Interviewer: The target is a mycothiol-dependent maleylpyruvate isomerase metal-binding domain-containing protein from Actinomycetes.

Target sequence: MASSVPELYGRIAGRFGELIHDCPQDRWEDPSPCPGWTARDVAAHVVSNHRRAVAGLDGSDYSAPGRGEDLARAWGAASGEVGAALRDPGKARALLGEEFGSLPFEEFVRRMACADTLIHGWDLARATGQDEALDPEAVAVATGILLPEDEDIRMPRAFGAKVPSARGADAQTRLLNFLGREV

Starting nanobody, numbered sequentially: EVQLVESGGRLVRTGGSLRLSCAASGFTFDTGTMGWFRQAPGKEREVVAAIITPNGYAWHADFVKGRFTISRDNAKNTVYLQMNSLKPEDTAVYYCAAADHPVPLYRKAYYRYWGQGTQVTVSS

In silico complex, binder last:
């Protein structure tokens, strides 16, 4: 049986939290696989994206984490709010605005977690020398979301063209290569 | 309140050059991203170039590489688009856009703030 969205999100968010908690303090300003972004920028982007999703439930405003803001606390708060909203049936089913694709909150979070948070977890792990293994179910979900949108992804060249996968590459490596990452 | 004001759009001949400016107020360059987008009549708004304002990392769409250059002046809170070797296909309204955090440079949906645009017209 496939995981529910709250279960899948919980594993992805939990791992991202571990990456933030365990990040060596002298590595936060190291470059990441996202061109022009440090490890800190990767984490700040993910926190901001979570804050934006929660704000979408009631049309409220949000702000990015400040340069001096404690990212571990910011992540704990933002991921806690998303997790709580997923477990509230009214919020989970709430339709978001056009800027979110007019999706139910739960479906938007499923896509955000697997196509953004998961992949940026790998970017953060690579940047900071941490374990790069990704949740295999989340990898499969991300592949299903992102492969049909190939033309849209390739036109925006955050990492350049696809990287060819080695023969026998596993599902994680193939997904990362598809997204322009060298593994 | 964040405001972005573009200037410098005008009529130029094919092969000519033009420099666009975008003055930002209420927005600091310490954490942000700024970009230039364009929209030709009947077409969707498309990314032209973007820059990470704190460190100056710049990205340019393939269709403008070698011809257009984005740059920044953090002291003036201004970004520029130098456009050389202009073609009739470059005729469009050019928009400045900004985000107050790290965003994928090419994705218009992540830019919260937009200017009103400046018209560039390239004649034969």
């Amino acid at each position: 049986m496939a995981s529910s969205v709250p279960e899948l999100y919980g594993r992805i968010a939990g791992r991202f939290g571990e990456l933030i908690h365990d990040c060596p303090q002298d590595r936060w300003e190291d470059p990441s696989p996202c061109p022009g972004w440090t490890a800190r920028d990767v984490a700040a982007h993910v926190v901001s994206n979570h804050r934006r999703a929660v704000a979408g439930l009631d049309g409220s405003d949000y702000s990015a984490p400040g340069r001096g803001e404690d990212l571990a606390r910011a992540w704990g708060a933002a991921s806690g709010e998303v997790g709580a909203a997923l477990r509230d049936p009214g919020k989970a089913r709430a339709l978001l605005g056009e800027e979110f694709g007019s999706l139910p909150f739960e479906e938007f979070v499923r896509r955000m977690a697997c196509a953004d948070t998961l992949i940026h977890g790998w970017d953060l792990a690579r940047a900071t020398g941490q374990d790069e293994a990704l949740d295999p179910e989340a990898v499969a979900v991300a592949t299903g979301i992102l492969l049909p949108e190939d033309e849209d992804i390739r036109m925006p060249r955050a990492f350049g063209a696809k990287v060819p996968s080695a023969r026998g590459a596993d599902a994680q490596t193939r997904l990362l290569n598809f997204l322009g990452r060298e593994v | 309140e964040v405001q972005l004001v573009e200037s410098g759009g005008r009529l130029v001949r094919t092969g000519g050059s033009l420099r666009l400016s975008c003055a930002a107020s209420g927005f600091t360059f310490d954490t942000g991203t700024m970009g230039w987008f364009r929209q030709a009549p009947g077409k969707e708004r498309e990314v032209v170039a973007a820059i990470i304002t704190p460190n100056g990392y710049a990205w340019h769409a393939d269709f403008v590489k070698g011809r257009f250059t984005i740059s920044r002046d953090n002291a003036k809170n201004t970004v520029y688009l130098q456009m050389n070797s202009l073609k009739p296909e470059d005729t469009a309204v050019y928009y400045c856009a900004a985000a107050d955090h790290p965003v994928p440079l090419y994705r218009k949906a992540y830019y919260r703030y937009w200017g009103q645009g400046t018209q560039v017209t390239v004649s034969s």

Designer: Every structure and binding effect here is computed rather than measured.

Interviewer: What does P54K do in the nanobody's CDR2?

Designer: It is predicted to strengthen binding. Pro54 has no lasting contact, whereas Lys54 forms a salt bridge with the target's helical Asp41. That pairing apparently outweighs the like charge of target Arg67 nearby. Lys54 joins the parent sequence, the best design so far and the basis for each new variant.

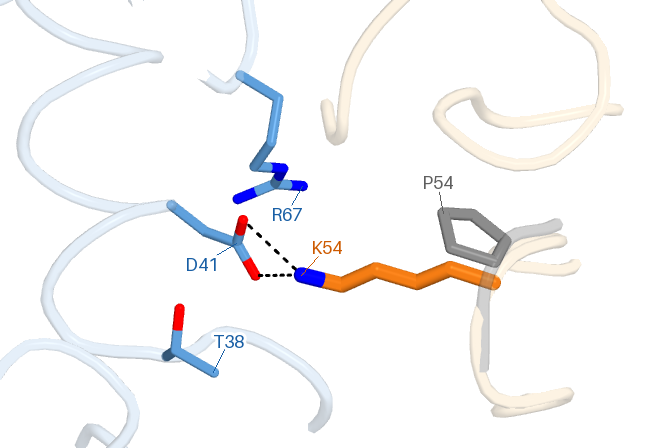
P54K, with the old side chain gray, the new one orange, and target Thr38, Asp41 and Arg67 blue. Each close-up shows one of several predicted models, with close polar atoms joined by dashes; a bond that most other predictions lack is treated as absent in the text.

Interviewer: What about R112A in CDR3?

Designer: Computed binding goes down sharply. Arg112 makes a salt bridge with target Asp61, rests against Tyr62 and hydrogen-bonds to its backbone. Alanine lacks the charge and reach for this, and the variant cannot be placed reliably.

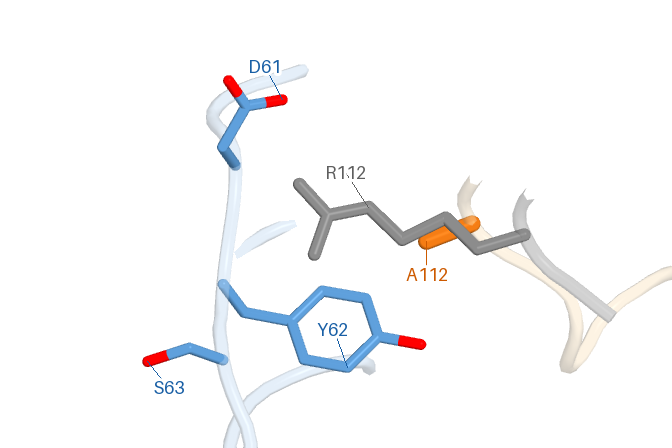
R112A beside target Asp61, Tyr62 and Ser63.

Interviewer: And T28D in CDR1?

Designer: Predicted binding is essentially unchanged. Neither threonine nor aspartate holds a contact with the target in this background, and the parent sequence keeps Thr28.

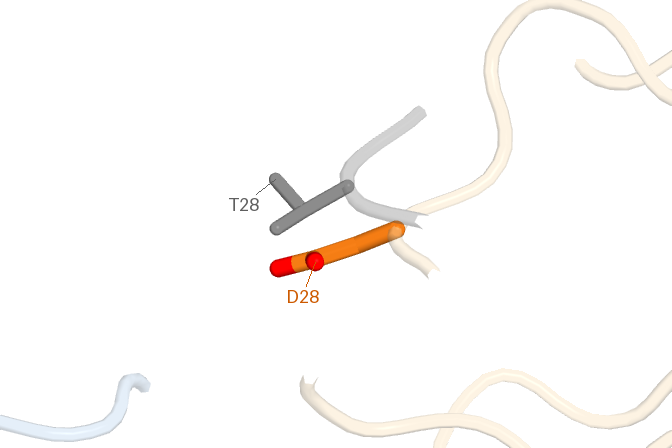
T28D, with no target residue close enough to draw.

Interviewer: How does H101I in CDR3 fare?

Designer: It is predicted to destabilize the complex. His101 lies against target Ser48 and Ala64, while the isoleucine variant has no dependable pose. A flat, polar ring may suit that spot better than a branched hydrocarbon.

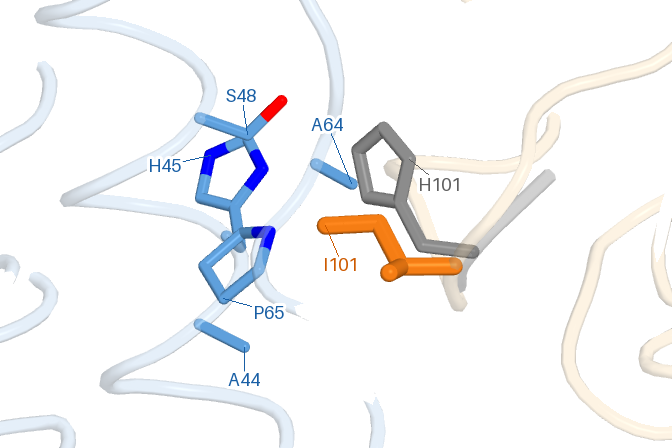
H101I near target His45, Ser48 and Ala64.

Interviewer: Suppose T31I in CDR1 comes with P102V in CDR3?

Designer: Predicted binding is improved, and both are carried forward. Position 31 has no persistent contact before or after, and Val102 sits against target Trp37 and Asp41 as proline does. Nearby, binder Asp100 gains a hydrogen bond to the backbone of target Ala64, and binder His101 meets target His45. Removing proline may let the loop settle, though neither substitution can take sole credit.

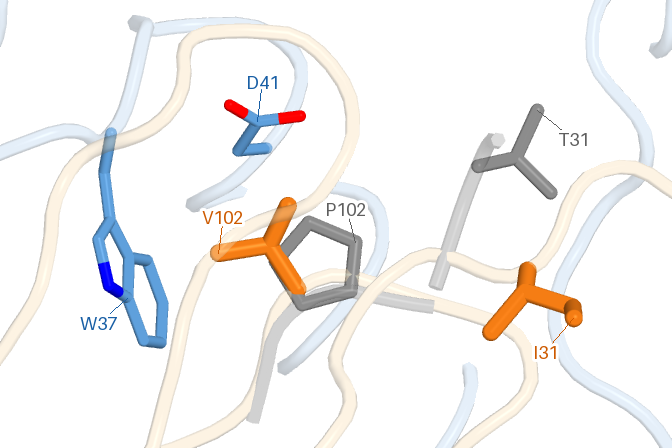
P102V and T31I, shown with target Trp37 and Asp41.

Interviewer: What follows from N55R in CDR2 with R112K?

Designer: The pair is predicted to weaken binding. Lys112 keeps arginine's contacts, and Arg55 keeps asparagine's hydrogen bond to the backbone of target Gly36. However, Arg55 gains a salt bridge with target Asp41 while binder Lys54 loses its own, suggesting competition for one carboxylate. Either substitution could carry the cost.

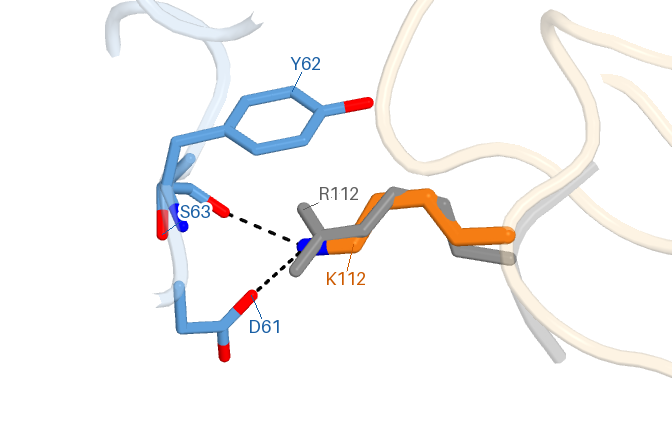
R112K beside target Asp61, Tyr62 and Ser63.

Interviewer: And D100K with Y110F, both in CDR3?

Designer: They are predicted to be very damaging. In the parent sequence, Asp100 hydrogen-bonds to the backbone of target Ala64, and Tyr110 leans on target His45. No reliable pose emerges for the variant. Lysine cannot replace aspartate as a hydrogen-bond acceptor, but the missing tyrosine hydroxyl could also matter.

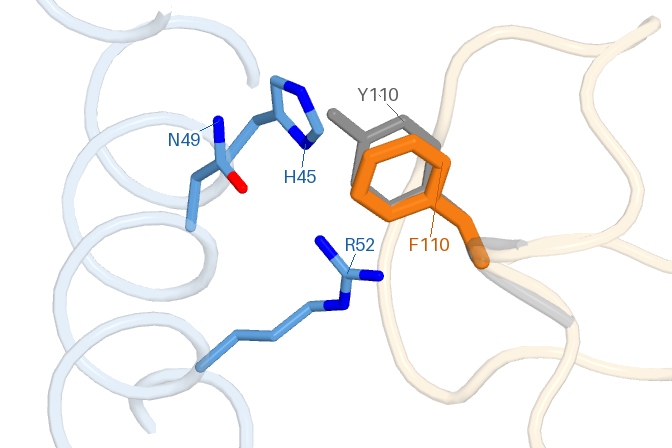
Y110F laid onto the earlier design's pose, near target His45, Asn49 and Arg52.

Interviewer: What if K54D reverses that position's charge?

Designer: Predicted binding is greatly reduced. Aspartate cannot keep lysine's salt bridge to target Asp41 and would probably repel it, although the variant's placement is uncertain.

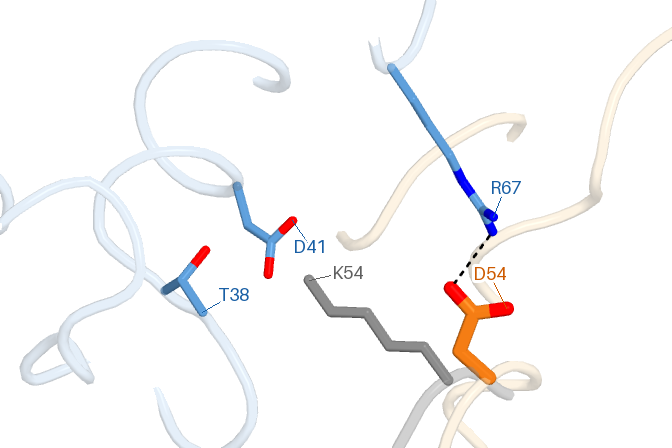
K54D near target Thr38, Asp41 and Arg67.

Interviewer: How about H101F together with R112G?

Designer: This variant is predicted to destabilize the complex severely, and its pose is unresolved. Phenylalanine cannot make the hydrogen bond that His101 now forms with target His45, and glycine has no side chain to engage target Asp61 and Tyr62. Judging by R112A, losing the arginine could be enough.

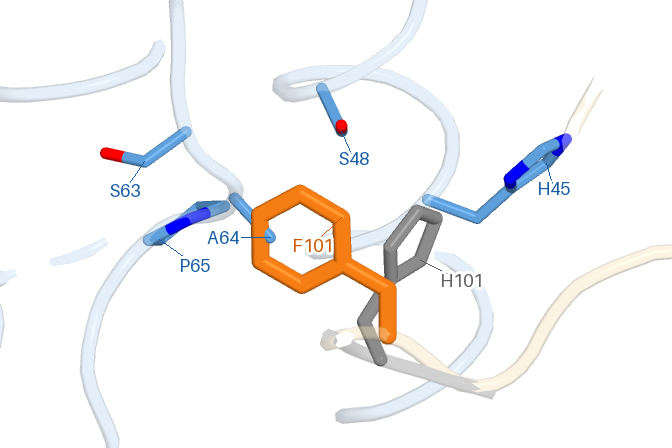
H101F laid onto the earlier design's pose, near target His45, Ser48 and Ala64.

Interviewer: And R112D alone?

Designer: Computed binding goes down steeply, with no trustworthy pose. A short acidic side chain replaces the arginine paired with target Asp61, plausibly turning attraction into repulsion and falling short of Tyr62.

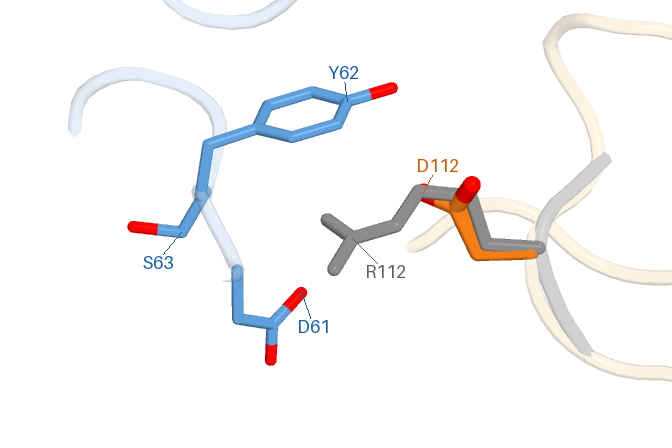
R112D laid onto the earlier design's pose, beside target Asp61, Tyr62 and Ser63.

Interviewer: What do V103F and Y110I do in CDR3?

Designer: They are predicted to weaken binding greatly. Val103 only grazes target Trp37 and His45, while Tyr110 rests on that histidine. Phenylalanine may be too bulky, or isoleucine a poor substitute for the ring, but without a reliable pose the cause stays open.

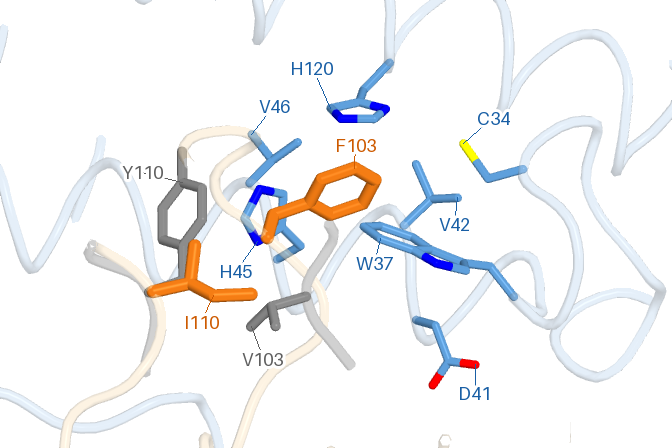
V103F and Y110I laid onto the earlier design's pose, near target Trp37, Asp41 and His45.

Interviewer: What does T28D do in the current parent sequence?

Designer: Here it is predicted to stabilize the complex, and it is kept. Thr28 has no regular partner, but Asp28 forms a salt bridge with target Arg67, and binder Asp30 and Ile31 also settle against that arginine. The same substitution is neutral before T31I and P102V, so that pair may help position CDR1.

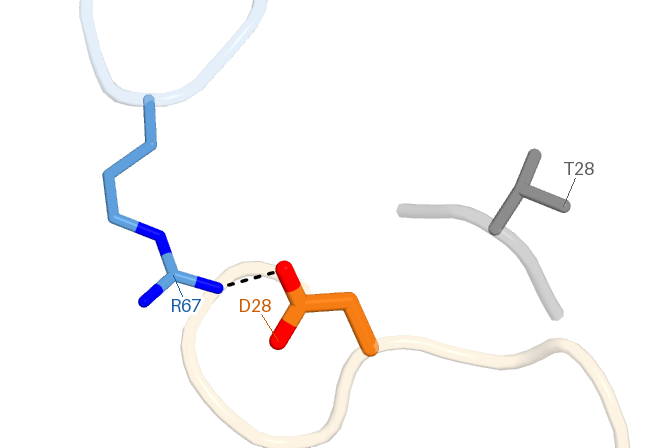
T28D with target Arg67, the old binder laid onto the new pose.

Interviewer: And I31L?

Designer: It is predicted to be tolerated, with no clear gain. Leucine contacts target Arg67 as isoleucine does, although binder Asp30 stops resting against it. Ile31 stays.

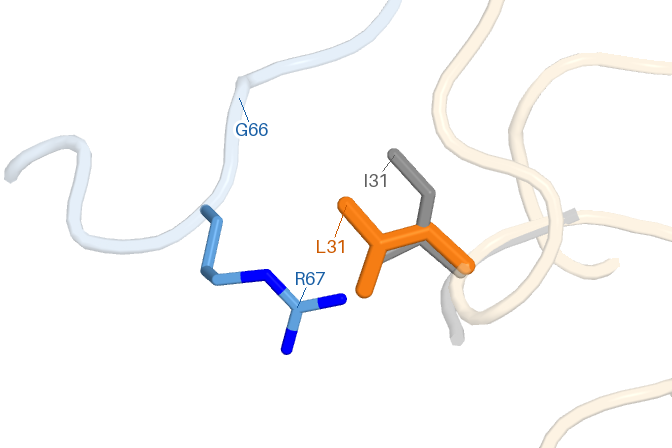
I31L beside target Gly66 and Arg67.

Interviewer: What happens with V102P plus R112K?

Designer: Predicted binding is much reduced. Pro102 retains the contacts with target Trp37 and Asp41 and adds a backbone hydrogen bond to His45. Lys112 keeps the salt bridge and hydrogen bond but no longer lies against target Tyr62. Binder Asp100 also lets go of target Ala64, and binder Ile31 of target Arg67. These losses seem to outweigh the added bond, though they cannot be assigned to one substitution.

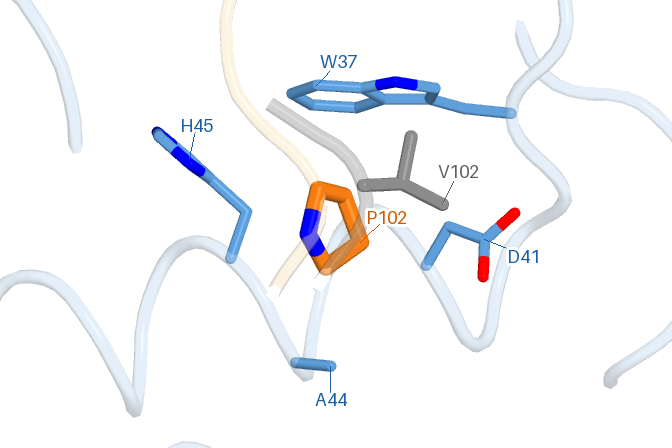
V102P near target Trp37, Asp41 and His45.

Interviewer: How does W59L in CDR2 fare with D100Q?

Designer: The combination is predicted to be highly damaging, and its placement is unclear. Trp59 merely brushes target Arg157, whereas Asp100 both touches and hydrogen-bonds to target Ala64. That makes D100Q the likelier cause, without isolating it.

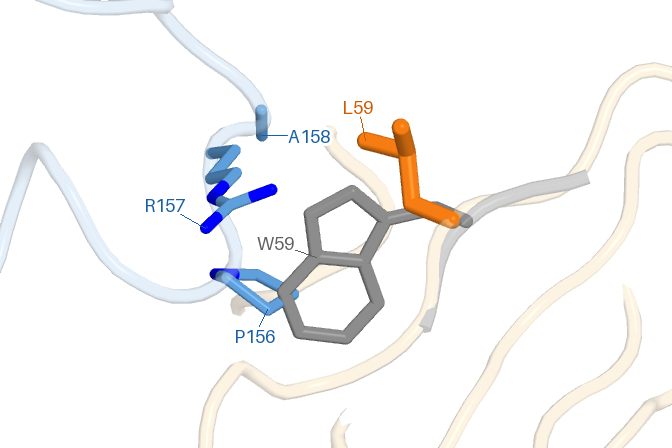
W59L near target Pro156, Arg157 and Ala158.

Interviewer: What about D30Y in CDR1 with W59Y?

Designer: Computed binding goes up, and both enter the parent sequence. Tyr30 stays against target Arg67 but gives up aspartate's salt bridge to it. Tyr59, like tryptophan, only skims target Arg157. These contacts do not explain the gain.

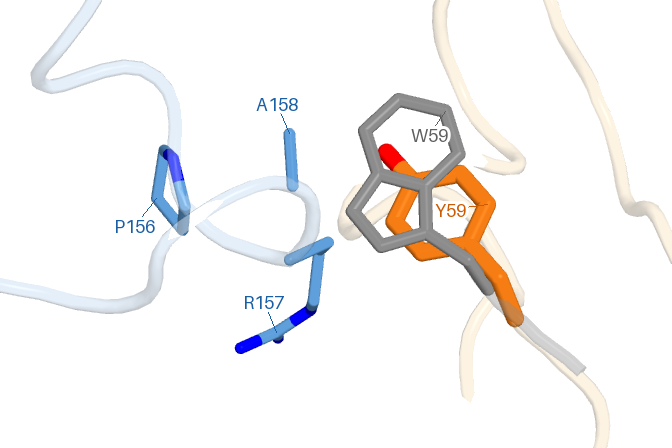
W59Y near target Pro156, Arg157 and Ala158.

Interviewer: And D100S?

Designer: It is predicted to weaken binding substantially, leaving no dependable pose. Serine is shorter and uncharged, so it probably cannot maintain aspartate's hydrogen bond to the backbone of target Ala64.

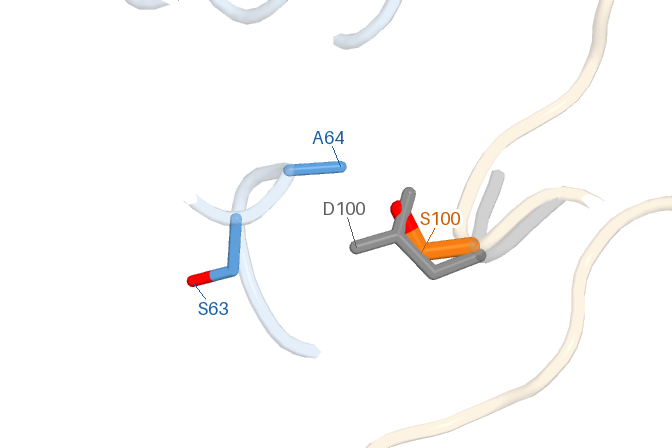
D100S laid onto the earlier design's pose, beside target Ser63 and Ala64.

Interviewer: Which design comes out best overall?

Designer: The one carrying T28D, D30Y, T31I, P54K, W59Y and P102V. Its predicted binding is greatly improved over the start, and its interface is modelled with confidence.

Final sequence: EVQLVESGGRLVRTGGSLRLSCAASGFDFYIGTMGWFRQAPGKEREVVAAIITKNGYAYHADFVKGRFTISRDNAKNTVYLQMNSLKPEDTAVYYCAAADHVVPLYRKAYYRYWGQGTQVTVSS

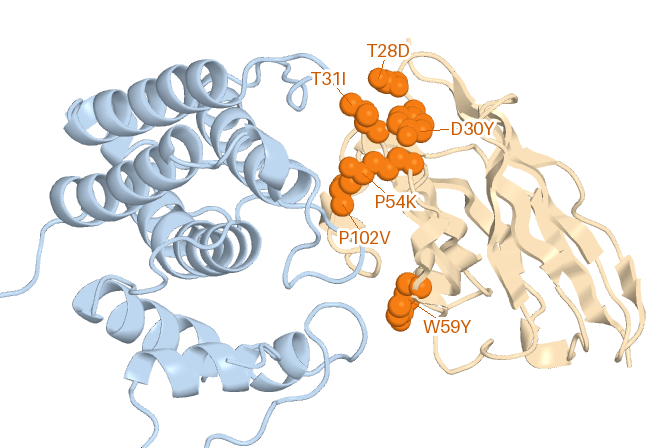
The final complex, with the target pale blue, the binder pale orange and side chains that differ from the start as orange spheres.

Interviewer: So what does this target want from a binder?

Designer: In CDR3, the predictions favor arginine at 112 for target Asp61 and Tyr62, aspartate at 100 for the backbone of target Ala64, and histidine at 101 against the target helix bearing His45 and Ser48. Binder Val102 and Tyr110 supply nonpolar and aromatic contact with target Trp37 and His45 respectively, though neither is varied alone.

In CDR2, they favor a positive lysine at 54 opposite target Asp41, while binder Ile52, Asn55 and Tyr57 cover the target loop around Gly36. In CDR1, target Arg67 is best met by an acidic residue at 28, in a suitable background, alongside Tyr30 and isoleucine or leucine at 31.

They disfavor acidic residues at 54 or 112, small side chains at 112, and the replacements tried for Asp100 and His101. Paired substitutions also suggest caution with arginine at 55, proline at 102, extra bulk at 103 and lysine at 112.